Antibody variants against the ribonuclease P protein

The target is the protein component of bacterial ribonuclease P, the enzyme that trims precursor tRNAs.

Target sequence: MLAAINRLTSREDFARVTRSPIRSTTHTLVGYLTNEPTLTTPKIGFVVSRAIGGSVTRHRVTRQLRHASKNALHILPQSSMVVVRATKREQDPHNEIPELFTSLNKKASR

The site spans an arginine-rich helix from R11 to R19, the loop at P21 and I22, strand residues including R23, V47 and R85, and the C-terminal end. The binder is an antibody Fv.

Starting design: VH: QVQLVQSGAEVKKPGASVKVSCKGSGYTFKHYIMHWVRQAPGQRLEWIGEILSTDGSTKYNQKFKGRVTLTVDISASTAYMELSSLRSEDTAVYYCARIVYRHRELDEIWGQGTLVTVSS VL: DVVMTQSPLSLPVTPGEPASISCRSSQSVVGDEILSWINWYLQKPGQSPQLLIYGVSNRFSGVPDRFSGSGSGTDFTLKISRVEAEDVGVYYCMQDDFESGTFGQGTKVEIK

The predicted pose of the binder on its target:
């Protein structure tokens, strides 16, 4: 499971990160990234649309994304806040999260 | 001081096109979102669309899709909005608004507006 | 299409008194508990709009703490705890979803 120190929980931070021009899209995910110099490790938040399904489905999808993100943390810049938005129910987070994070990191470095 | 300076007022005939520029002055960042918003006389603000400087991707208000084109020229620090097939109801002040992230801060600034008048 | 309805449309105020502006969305603007996409703008006479509140309740940098936003679901409120003369102008709420933005009609605040 993604550790608590790596979880984005502030409503203000979600609002700020999702207004970032650093964005990337995979088949089922949209990612947003902003730099936060006060961080020493990445923070990641998740948005799972009600269009994907009911409460049980959304919690399961969120858990799967958190697990995949834990395994891919090393790809992200240490001083970053990231939001991952799931847009479709059929997901392969093991493959999509590393792809998404790699693309976000590349765009942040430009 | 960072400012957005828009091109001057324009008068156009129905059926023509207009291209409004929005130039950043002072210190500018290359990673931004540019929104375009208009306001017809005495009416509410109306969102036209947005463009990301990072990859040129756009989103348009469906009302304007097919008639509006947003572009950016990063080297010139300038964004453009082109609206074609103009009608009298397109008479409005057109604004650009830039969102920039820098060192822990969200910054949003607006251009001064460009009056576009469409008359026969 | 989302419709944003503001109330009141005209709000005469006395300096030093509180003011409250309501904004109602025709559809819920929050899909998840964490994201809220209601912004508030002020357009002072003869000026471009300026951001006051983003994400329902977050004050933009430099905005005085007399301004606060709240709400959920379809109902949102901007409050000014004590109105000052410089606060006159037209206030707009705006829904910003991942696809587009929609402004309310505006509320004209003026000194009576």
């Amino acid at each position: 499971m993604l550790a608590a120190i790596n979880r984005l929980t502030s409503r203000e931070d979600f609002a700020r990160v999702t207004r970032s021009p650093i964005r990337s899209t995979t088949h089922t995910l949209v990612g947003y990234l902003t730099n936060e110099p006060t961080l020493t490790t990445p923070k990641i938040g998740f948005v799972v649309s009600r269009a994907i399904g009911g409460s049980v489905t959304r919690h399961r999808v969120t858990r799967q994304l958190r697990h995949a993100s834990k395994n891919a943390l090393h790809i992200l810049p240490q001083s970053s806040m990231v939001v991952v938005r799931a847009t479709k129910r059929e997901q392969d987070p093991h493959n999509e999260i590393p792809e998404l994070f790699t693309s976000l990191n590349k765009k942040a470095s430009r | 001081q960072v400012q957005l300076v828009q091109s001057g007022a324009e008068v156009k005939k129905p059926g023509a096109s207009v291209k409004v520029s929005c130039k950043g002055s002072g210190y500018t960042f290359k990673h931004y979102i540019m929104h375009w918003v208009r306001q017809a006389p005495g009416q509410r603000l109306e969102w036209i669309g947005e463009i990301l400087s990072t990859d040129g991707s756009t989103k348009y208000n469906q009302k304007f899709k097919g008639r509006v084109t947003l572009t950016v020229d990063i080297s010139a620090s300038t964004a453009y909005m082109e609206l074609s097939s103009l009608r009298s109801e397109d008479t409005a002040v057109y604004y650009c608004a830039r969102i920039v992230y820098r060192h822990r801060e969200l910054d949003e600034i607006w251009g001064q507006g460009t009056l576009v008048t469409v008359s026969s | 299409d989302v419709v944003m309805t503001q109330s009141p449309l005209s709000l005469p105020v006395t300096p030093g008194e509180p003011a409250s502006i309501s904004c109602r969305s025709s559809q819920s603007v929050v899909g998840d508990e964490i994201l809220s996409w209601i912004n508030w703008y002020l357009q002072k006479p003869g000026q471009s709009p300026q951001l006051l509140i983003y994400g329902v309740s977050n004050r933009f940098s430099g905005v005085p703490d007399r301004f606060s936003g709240s709400g959920s679901g379809t109902d949102f409120t901007l409050k000014i705890s004590r109105v000052e003369a410089e606060d006159v102008g037209v206030y707009y709420c705006m829904q910003d979803d991942f696809e587009s933005g929609t402004f309310g009609q505006g509320t004209k605040v003026e000194i009576k």

Numbering is sequential along each chain, and antibody residues are marked heavy-chain or light-chain. All structures and binding outcomes here come from computation, and none has been measured. Each mutant is made from and compared with the template, the best design so far.

Q: How does heavy-chain R104P, in CDR-H3, fare?

A: It ranks lower. The arginine rests against target E36, whereas the mutant has no reliable bound structure. Proline may cost that contact or constrain the loop.

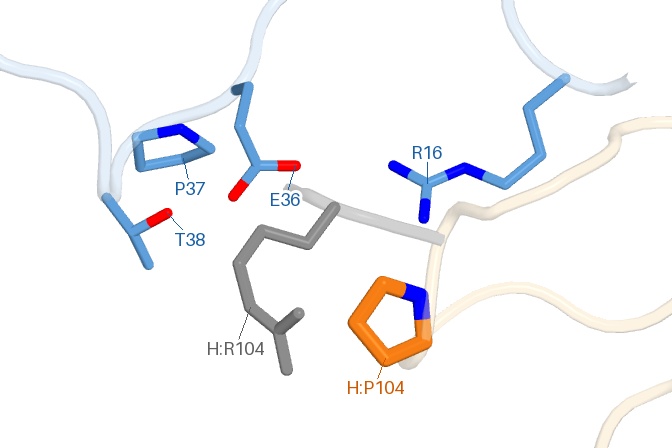
Heavy-chain R104P laid onto the template's pose, with the old side chain gray, the new one orange and target R16, E36, P37 and T38 blue. Only one of the repeated predictions is pictured each time, with dashes for its possible hydrogen bonds; the text follows the consensus of the predictions, so the two can differ.

Q: What does heavy-chain I33W do in CDR-H1?

A: Computed binding goes down. Isoleucine fits against target S20 and P21. The tryptophan mutant cannot be placed with confidence, perhaps because its rings need more room.

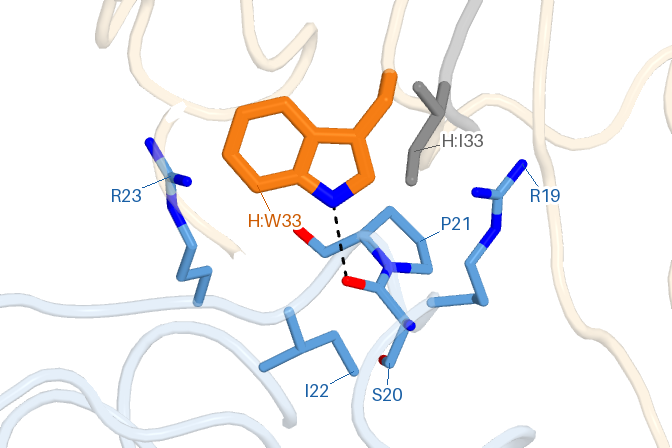
Heavy-chain I33W beside target R19 through R23.

Q: What about light-chain I34G, in CDR-L1?

A: The calculation disfavors it. Isoleucine touches target F14, and glycine has no side chain to cover that ring. This is a likely cost, though the mutant's placement is uncertain.

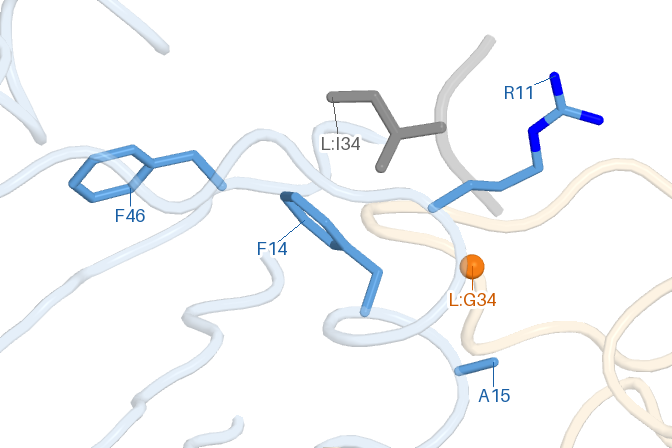
Light-chain I34G laid onto the template's pose, near target R11, F14, A15 and F46.

Q: And light-chain L35N, next door?

A: It is predicted to bind worse. Leucine lies against target F14 and V47, a nonpolar patch that probably suits an amide poorly. No dependable pose emerges for the mutant.

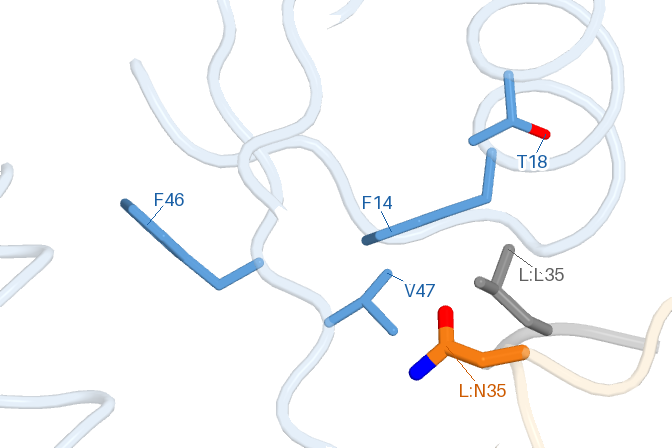
Light-chain L35N with target F14, T18, F46 and V47.

Q: What follows from light-chain D96L, in CDR-L3?

A: The modelled interface improves greatly, and this mutant becomes the template. A salt bridge to target R19 gives way to packing against the same residue, suggesting that this position is better used to cover arginine's hydrocarbon stem.

Elsewhere, heavy-chain H31 and T54 gain contact with target I22, and heavy-chain K59 no longer sits near the like charge of target R23, although light-chain W37 loses target T18.

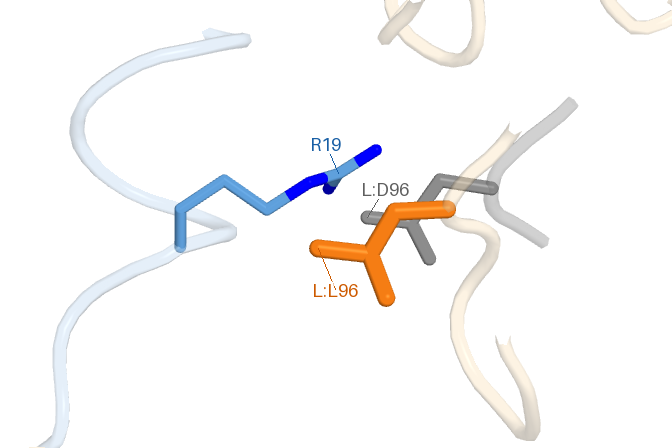
Light-chain D96L next to target R19.

Q: How does heavy-chain I33F compare?

A: It ranks far lower. Isoleucine touches only target P21 in this template, while phenylalanine also reaches S20 and R23. However, heavy-chain H31 loses target I22, A108 and R110, and heavy-chain K59 again approaches target R23. As with tryptophan, bulk may disturb the surrounding fit.

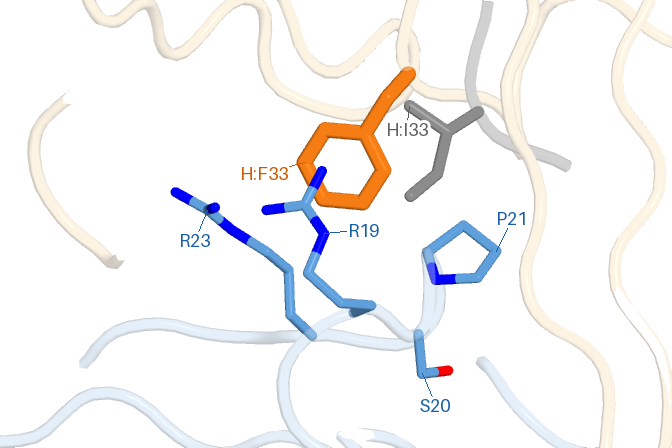
Heavy-chain I33F among target R19, S20, P21 and R23.

Q: What happens with heavy-chain L52S, in CDR-H2?

A: Computed binding goes up, and the edit is kept. Leucine leans on target R23, whereas serine sits against target P21 and hydrogen-bonds to its backbone. Heavy-chain S57 gains hydrogen bonds to target R23, plausibly because space has opened. These gains apparently outweigh heavy-chain H31 losing target A108 and R110.

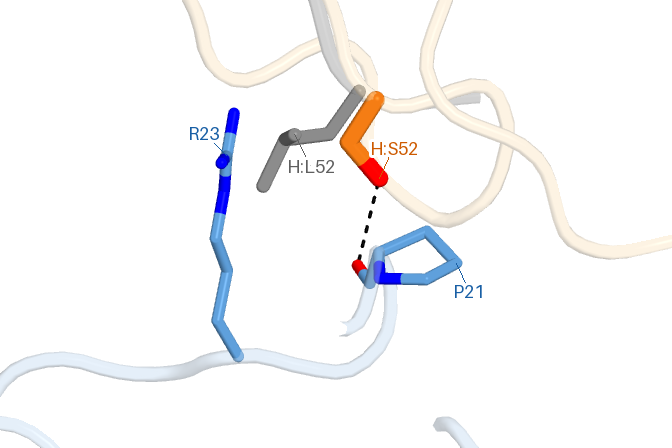
Heavy-chain L52S with target P21 and R23.

Q: And heavy-chain S52D, at the same position?

A: The calculation strongly disfavors it. Serine's hydroxyl can donate a hydrogen bond to the backbone of target P21, which a charged aspartate cannot do. That explanation is tentative, since the mutant has no trustworthy pose.

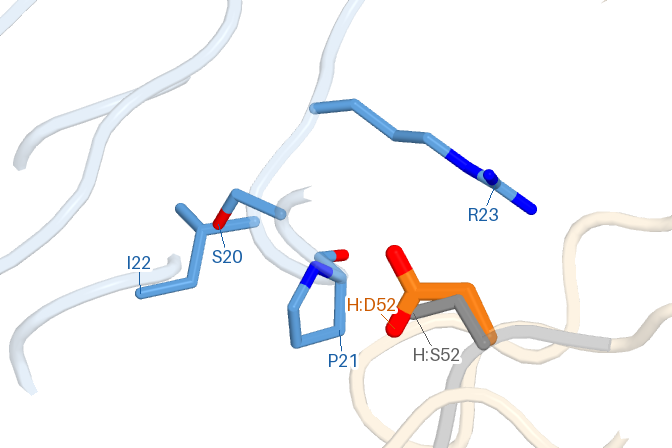
Heavy-chain S52D laid onto the template's pose, beside target S20 through R23.

Q: What does heavy-chain S57Y do in CDR-H2?

A: The modelled interface deteriorates sharply. Serine hydrogen-bonds to target R23 through both backbone and side chain. Tyrosine lies against R23 and bonds through its side chain, but the backbone bond disappears, as does the salt bridge from heavy-chain E50. The ring may displace the arginine.

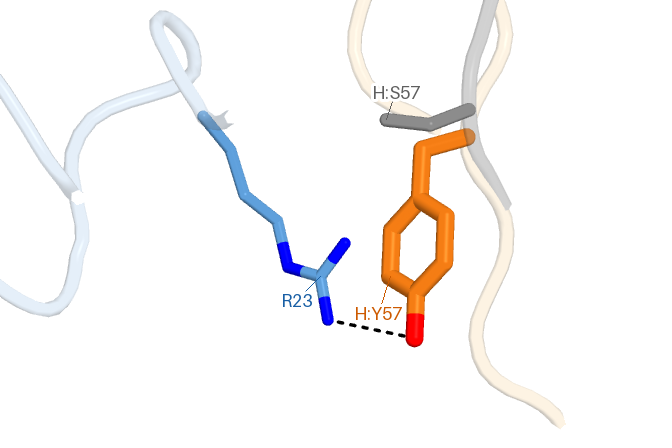
Heavy-chain S57Y beside target R23.

Q: Where does light-chain F98L, in CDR-L3, rank?

A: It ranks lower. Phenylalanine spans target T18, V47 and R85, while leucine misses V47, probably for lack of reach. Light-chain L96 also loses target R19, and heavy-chain T54 loses its hydrogen bond to target P21.

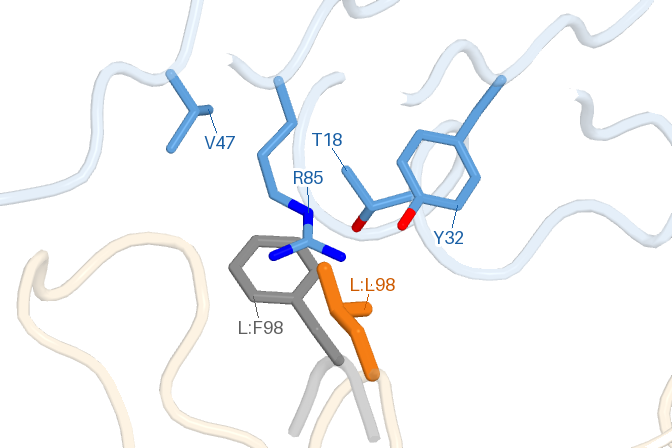
Light-chain F98L among target T18, Y32, V47 and R85.

Q: What comes of heavy-chain I99E, in CDR-H3?

A: It is predicted to bind better and becomes the template. Isoleucine has no consistent target contact, while glutamate lies along target R19 and forms a salt bridge with it. Heavy-chain H35 gains a hydrogen bond to that arginine, and light-chain W37 bonds to the backbone of target A15 and regains T18. An acid here seems well placed to meet the helix's positive charge.

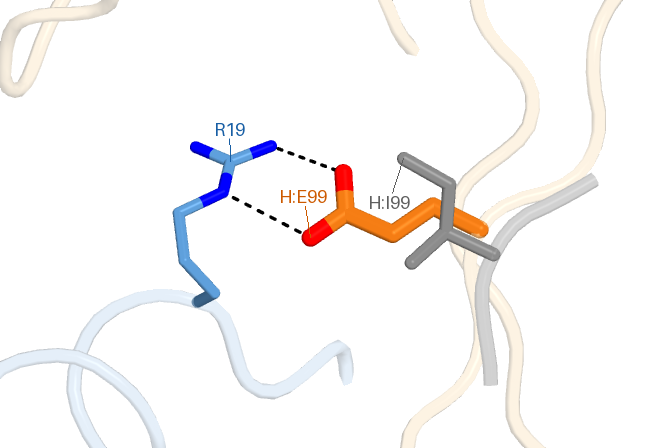
Heavy-chain I99E next to target R19.

Q: How does light-chain L96N fare?

A: Computed binding goes down. Leucine rests on target R19, but asparagine only grazes it, and light-chain W37 loses the contacts it has just gained. Taken with the aspartate comparison, this suggests a preference for a nonpolar side chain here.

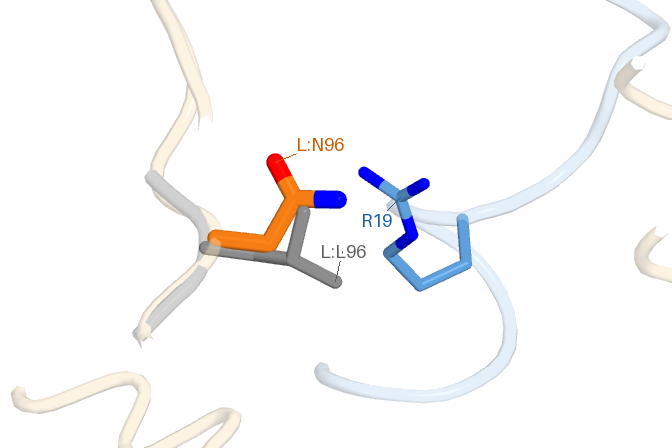
Light-chain L96N with target R19.

Q: What is the effect of heavy-chain S57V?

A: It is predicted to bind far worse. Serine's hydrogen bonds to target R23 vanish, and valine makes no lasting contact in their place. It lacks a hydroxyl, and its branching may hinder the backbone's approach.

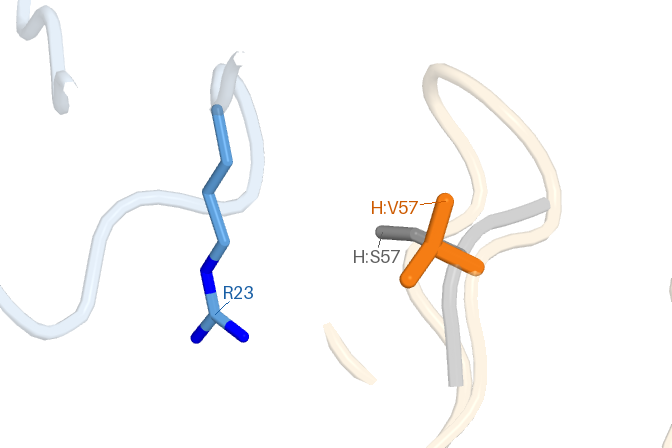
Heavy-chain S57V near target R23.

Q: And heavy-chain S57T?

A: It ranks lower. Threonine retains a side-chain hydrogen bond to target R23 but loses the one from its own backbone. Tyrosine, valine and threonine all forfeit that backbone bond, which suggests that it depends on serine's small size.

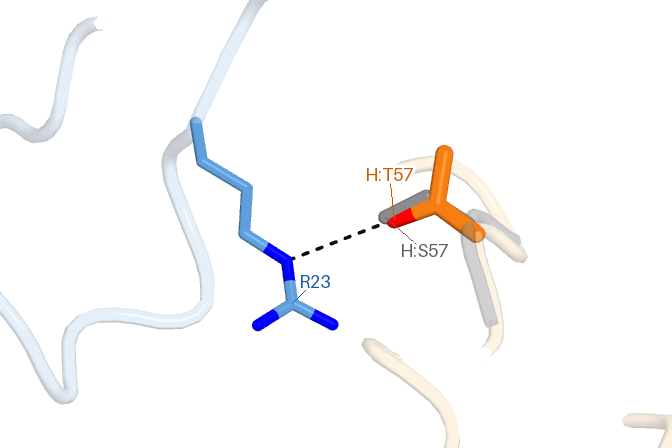
Heavy-chain S57T alongside target R23.

Q: What does light-chain D32E do in CDR-L1?

A: Computed binding stays about the same, and the template keeps aspartate. That residue has no persistent contact in this template, while the longer glutamate forms a salt bridge with target R50. The cost of shedding water and ordering flexible side chains may cancel the gain.

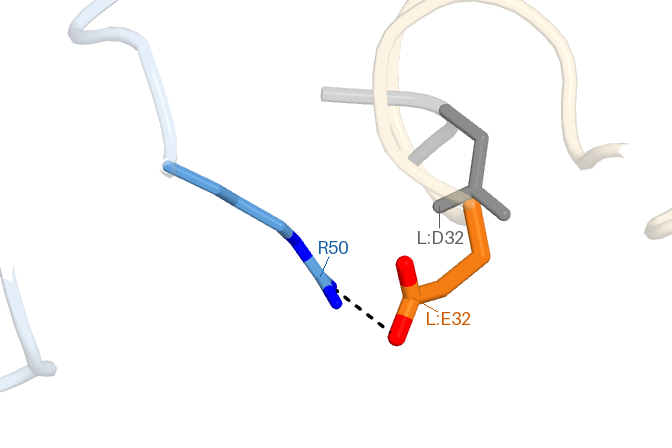
Light-chain D32E with target R50.

The best design overall carries light-chain D96L + heavy-chain L52S + heavy-chain I99E. It ranks far higher than the start, and its interface is predicted with confidence.

Final design: VH: QVQLVQSGAEVKKPGASVKVSCKGSGYTFKHYIMHWVRQAPGQRLEWIGEISSTDGSTKYNQKFKGRVTLTVDISASTAYMELSSLRSEDTAVYYCAREVYRHRELDEIWGQGTLVTVSS VL: DVVMTQSPLSLPVTPGEPASISCRSSQSVVGDEILSWINWYLQKPGQSPQLLIYGVSNRFSGVPDRFSGSGSGTDFTLKISRVEAEDVGVYYCMQLDFESGTFGQGTKVEIK

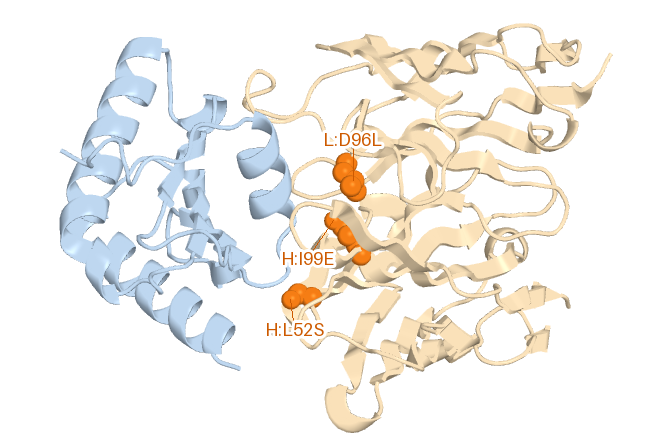
The whole final complex, with the target pale blue, the binder pale orange and side chains that differ from the start as orange spheres.

The predictions favor a binder built around target R19 and R23. For R19, they favor glutamate at heavy-chain 99 to pair with the charge and leucine at light-chain 96 to pack alongside. Around target P21 and R23, they favor small hydrogen-bonding serines at heavy-chain 52 and 57 and a moderately sized isoleucine at heavy-chain 33, with heavy-chain E50 bridging to both arginines. Nonpolar contacts complete the interface: light-chain I34 and L35 cover target F14, and the aromatic light-chain F98 reaches target V47.

The calculation disfavors aromatic bulk at heavy-chain 33, leucine or aspartate at heavy-chain 52, larger side chains at heavy-chain 57 and proline at heavy-chain 104. It also disfavors shrinking light-chain 34 or 98 and making light-chain 35 or 96 polar. Although this target is rich in positive charge, an acidic side chain improves predicted binding only where its position suits it.